# Designing a minibinder for the acidic loops of an aminoglycoside acetyltransferase

The surface this binder covers on bacterial aminoglycoside 6'-N-acetyltransferase is mostly loops, rich in aspartate and glutamate, with aromatic and basic side chains among them. The binder is a helical miniprotein of 72 residues.

Target sequence: MITLRDATINDLYLVKYWDTKQHIKDCDPDDEWNWEVELNRNPKWREQLVAELNGEPIGFIQIIDPYLEETKYWGKVEKNKRAIDIWIGEENNLNKGYGTTMMKLAIEKCFKNESVDGILIDPLKSNTKAHRFYERLGFTFVEERIFENSACYIYELQQNRLNQ

Starting binder: LEDFPNAFFDFVRKETGKTRSKSILSQTPEEIAELFRKFVREKPEAAEYLEDFKESIRDRWGDKALERLGLA

All structures and outcomes here are computed, so treat them as plausible predictions that no experiment has checked. Each mutant is made from the current lead, initially the starting binder, and every replacement is in the binder.

## Polar contacts from helices 1, 2 and 4

The predicted outcome for S26T with R60I, against the current lead, is a large loss. In the lead, S26 on helix 2 hydrogen-bonds to the backbone of target E32, while R60 on helix 4 forms salt bridges with target E38 and E70. The mutant cannot be placed reliably. Isoleucine cannot pair with those acids, but either replacement could be responsible.

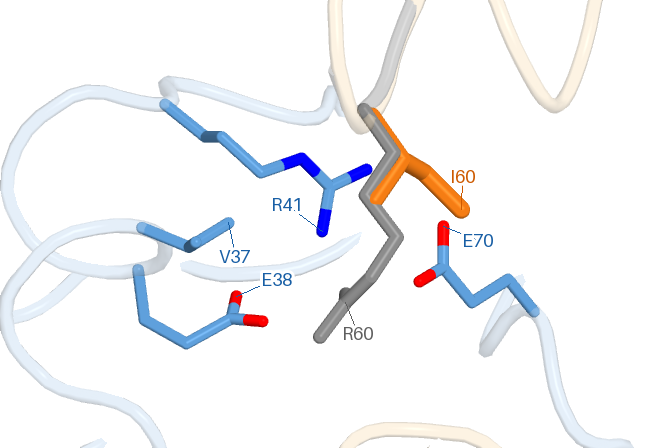
R60I overlaid on the lead's pose near target E38, R41 and E70, with the old side chain gray, the new one orange and the target's residues blue. Dashes in these pictures mark polar contacts in a single prediction; the text goes by what most predictions agree on, which may be fewer bonds.

R13I is a large loss for modelled binding. From helix 1, R13 hydrogen-bonds to the backbone of target T71 and K72. Isoleucine is shorter and has no side-chain donor, which probably explains why no convincing complex emerges.

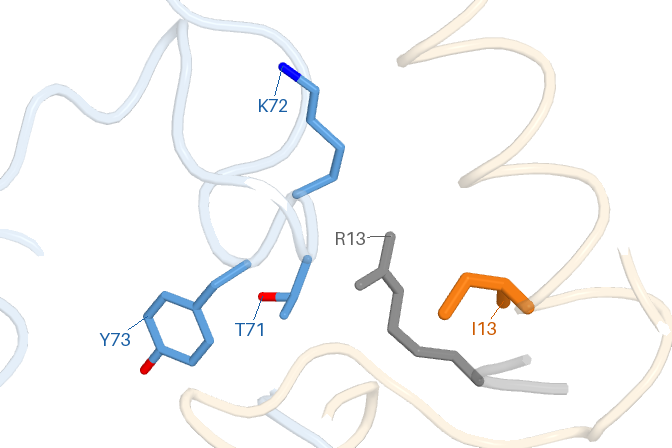
R13I beside target T71, K72 and Y73.

With K22E, the complex is expected to form much less readily. K22 on helix 2 pairs with target D28 and rests against target D31 and W33. The mutant's placement is uncertain, but a carboxylate here would presumably turn attraction into repulsion.

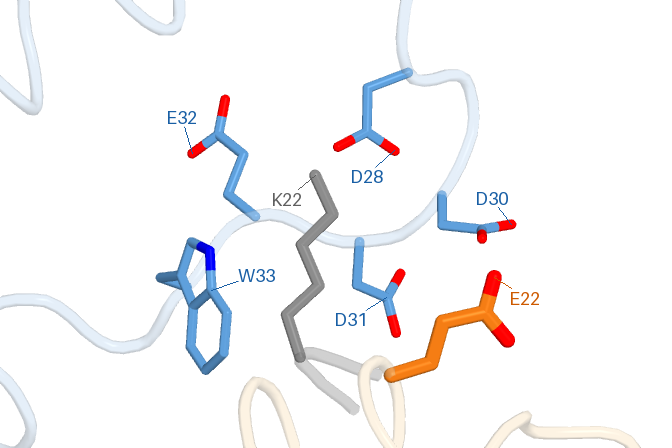
K22E overlaid on the lead's pose, with target D28, D30, D31 and W33.

For K22V, the computed result against the lead is a loss. There is no dependable pose to inspect. Valine brings no negative charge but still gives up the salt bridge to target D28, which would fit a milder penalty than glutamate's.

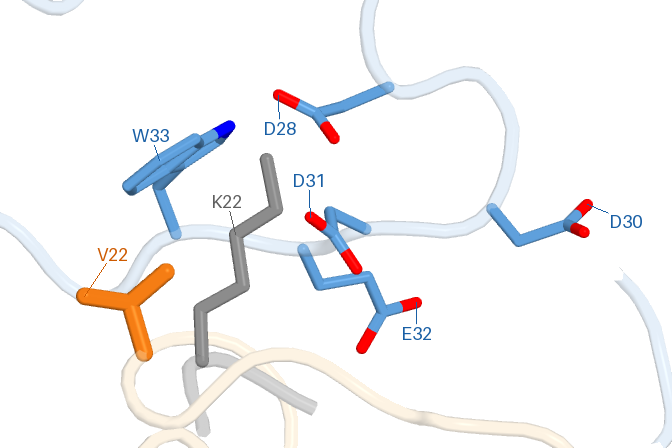
K22V near target D28, D31 and W33.

R60A is a loss for predicted binding, and the docking becomes uncertain. Alanine can neither reach target E38 and E70 nor lie along target R41. Arginine's contacts seem to outweigh the cost of sitting near that positive neighbour.

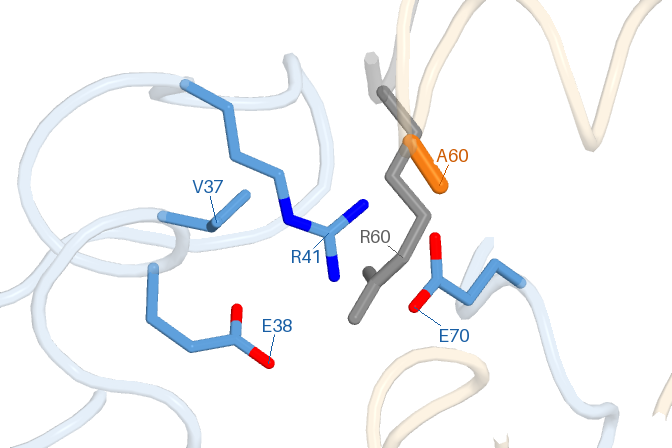
R60A with target V37, E38, R41 and E70.

If the binder takes S21F and R60F together, the complex is predicted to form far less readily. S21 on helix 2 hydrogen-bonds to target E69 and T71, and phenylalanines can keep neither those bonds nor the salt bridges of binder R60. With no trustworthy structure and no separate test of S21F, its share is unclear.

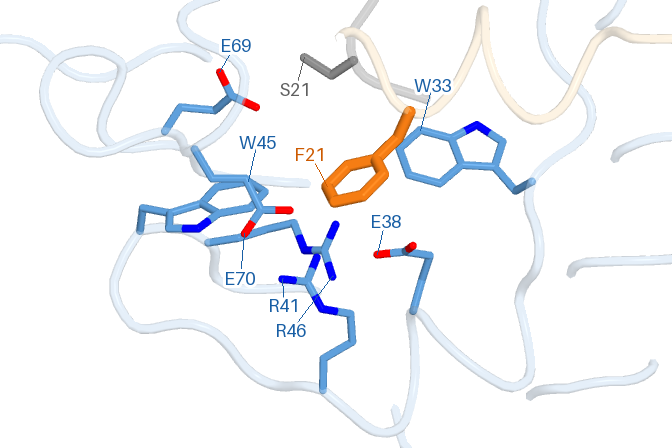
S21F among target W33, W45, E69 and E70.

## Helix 2 and the target's tryptophans

Compared with the lead, L25R comes out as a predicted loss. Binder L25 nestles against target W33, W45, E70 and T71. The arginine mutant finds no clear binding position. Despite the nearby acids, a long charged side chain may be a poor fit for this partly aromatic patch.

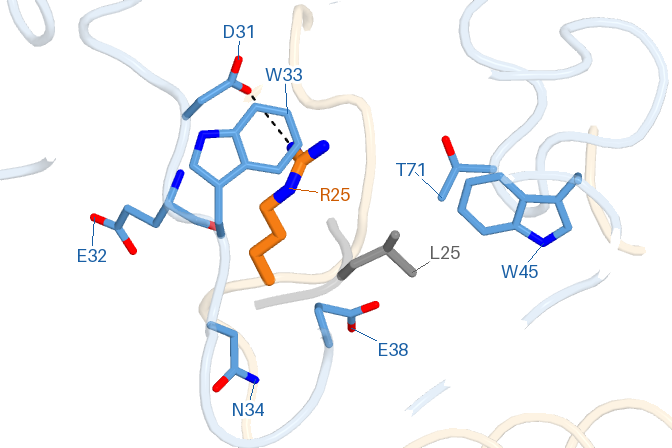
L25R near target W33, E38, W45 and T71.

K22F with D59Y is a loss for computed binding. Binder K22 pairs with target D28, and D59 on helix 4 pairs with target R41. Aromatic rings cannot preserve either salt bridge, a plausible cause, though the mutant's geometry is unresolved and the two effects cannot be separated.

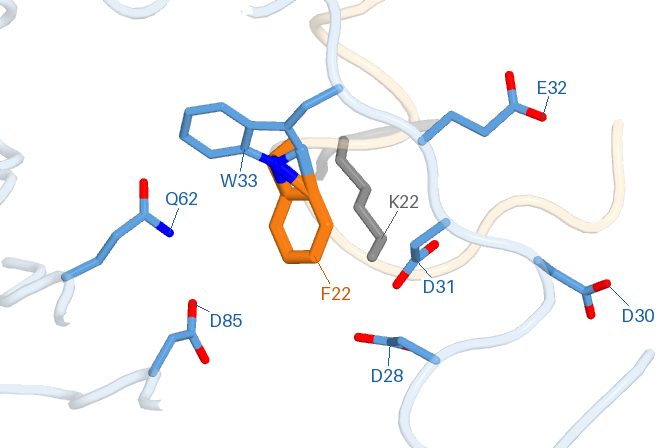
K22F beside target D28, D31 and W33.

With L25T, the complex is expected to form about as readily as before. The binder shifts, and threonine trades leucine's contacts for packing on target V37 and E38, a hydrogen bond to E38 and a backbone hydrogen bond with target N34. Elsewhere, binder K18 switches from target D31 to E32, and binder R20 loses its salt bridge to target D30. The gains and losses apparently cancel, and L25T is not kept.

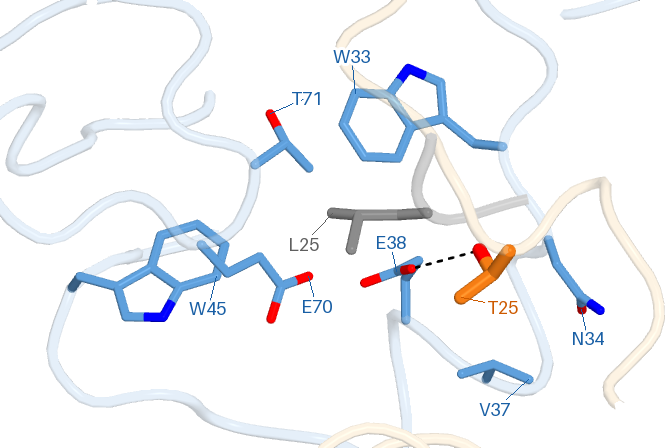
L25T with target W33, N34, V37, E38 and W45.

The predicted outcome for S21I, relative to the lead, is a gain. Serine's hydrogen bonds to target E69 and T71 give way to packing against target W33, E69 and Y73. Covering those rings seems worth more than the contacts surrendered, which also include binder R13 to the target K72 backbone, binder R20 to target D122 and binder L25 to target W33. The earlier phenylalanine here may have been too bulky, or masked by R60F. This mutant becomes the current lead.

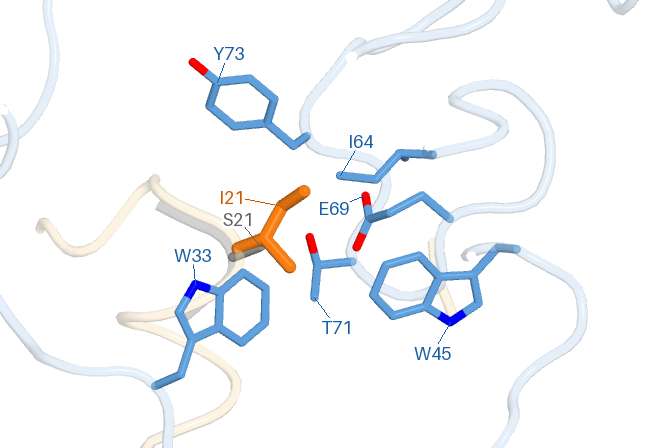
S21I among target W33, E69, T71 and Y73.

## The binder's basic side chains

R13V is a large loss for predicted binding. In the current lead, binder R13 still hydrogen-bonds to the backbone of target T71. Valine's side chain cannot, and the mutant has no credible docked arrangement. As with isoleucine, arginine's reach and donor groups appear to be missed.

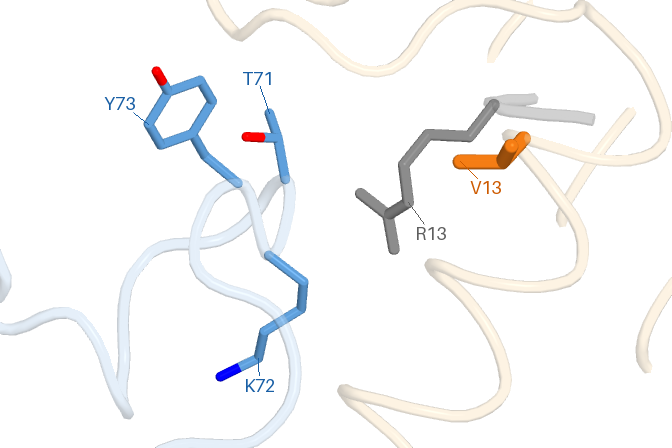
R13V next to target T71, K72 and Y73.

Given K18A and K22N, the modelled complex forms much less readily. K18, in the loop before helix 2, pairs with target D31, whereas alanine makes no lasting contact. Asparagine at binder position 22 still touches target W33 but lets go of D28 and D31. Binder S23 also loses target D31, and binder R20 swaps its salt bridge from target D30 to D122. The hold on this acidic loop seems to unravel, though neither replacement is tested alone.

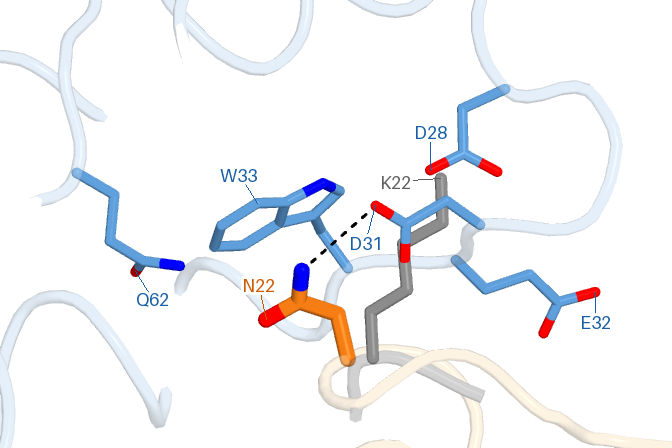
K22N with target D28, D31, E32 and W33.

## Around the target loop from E69 to K76

For N6F with S56W, the computed outcome against the lead is a gain. On helix 1, N6 touches only target K72, while phenylalanine extends across K72, G75 and K76. On helix 4, S56 has no consistent partner, while tryptophan hydrogen-bonds to target E70. Binder D59 also no longer sits close to that like-charged glutamate. Larger side chains plausibly reach surface that the small ones leave unused, but the credit cannot be divided. Both join S21I in the current lead.

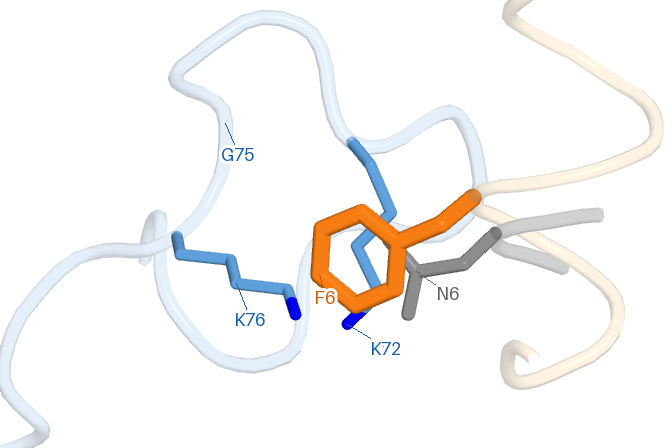
N6F alongside target K72, G75 and K76.

F9L with R13D is a large loss for expected binding. F9 on helix 1 lies against target E70 and T71, beside the backbone bond made by binder R13. No reliable complex is obtained. Leucine removes the ring and aspartate brings negative charge toward an acidic loop, so both could contribute.

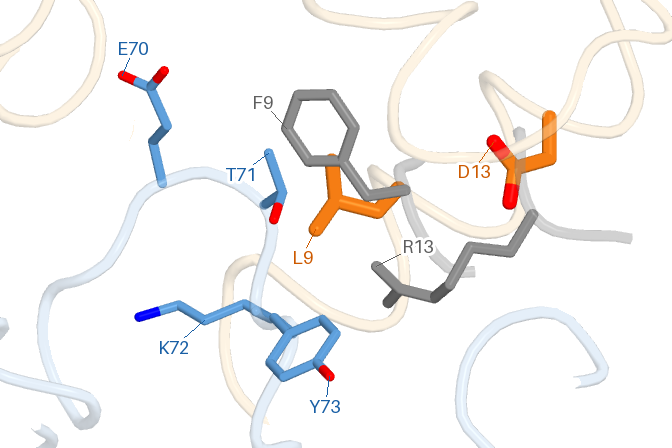
F9L and R13D with target E70, T71, K72 and Y73.

If the binder takes F9I alone, the complex is predicted to form far less readily. Its position on the target is again unsettled. A β-branched side chain probably cannot reproduce the broad, flat contact that phenylalanine makes with target E70 and T71.

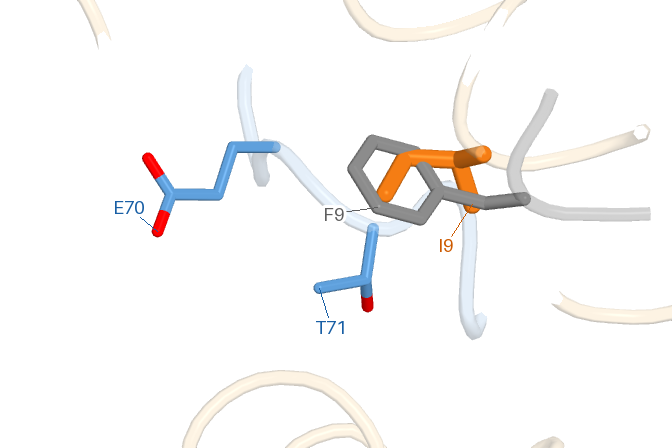
F9I beside target E70 and T71.

The modelled outcome for L25D, set against the lead, is a large loss. Leucine's packing on target W45, E70 and T71 is replaced by a carboxylate touching target E38 and close to E70, where repulsion is the likely problem. Binder W56 and R60 gain contacts with target E70, but binder F9, K18 and R20 lose contacts with target E70, D31 and D30, respectively.

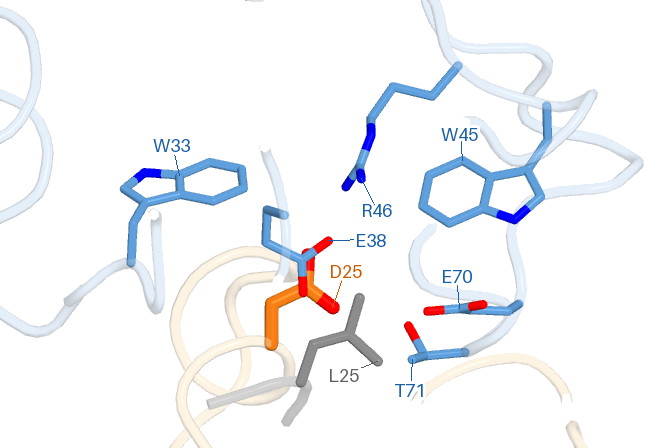
L25D among target E38, W45, E70 and T71.

## The whole interface

The best design carries N6F, S21I and S56W. It is predicted to bind far better than the starting binder, and its interface is modelled with confidence.

Final binder: LEDFPFAFFDFVRKETGKTRIKSILSQTPEEIAELFRKFVREKPEAAEYLEDFKEWIRDRWGDKALERLGLA

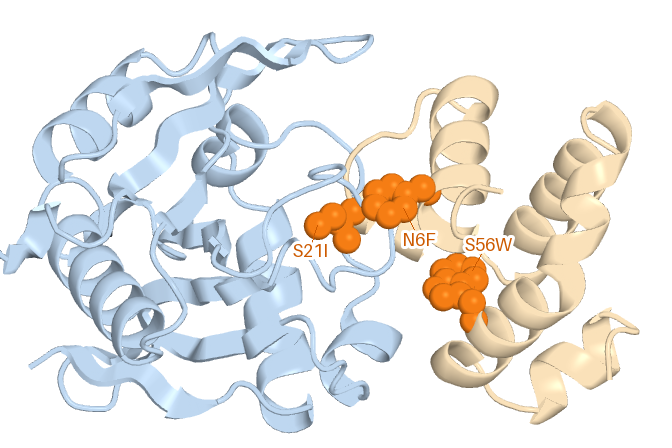
The final complex, with the target pale blue, the binder pale orange and the N6F, S21I and S56W side chains as orange spheres.

The predictions favor positive side chains facing target D28, D30 and D31, supplied by binder K18, R20 and K22, with the most direct evidence for K22. They also favor arginine at binder position 13 for the target T71 backbone, and at binder position 60 for target E38.

For packing, they favor binder F9 against target E70 and T71, and binder I21 against target W33 and Y73. Binder position 25 does best uncharged, as leucine or, with a shifted pose, threonine. Binder F6 and W56, supported only as a pair, add contacts along the target's E69 to K76 loop.

The changes to avoid are acids at binder positions 22 and 25, arginine at 25, short or nonpolar substitutes for R13, K22 and R60, and removal of the ring at position 9.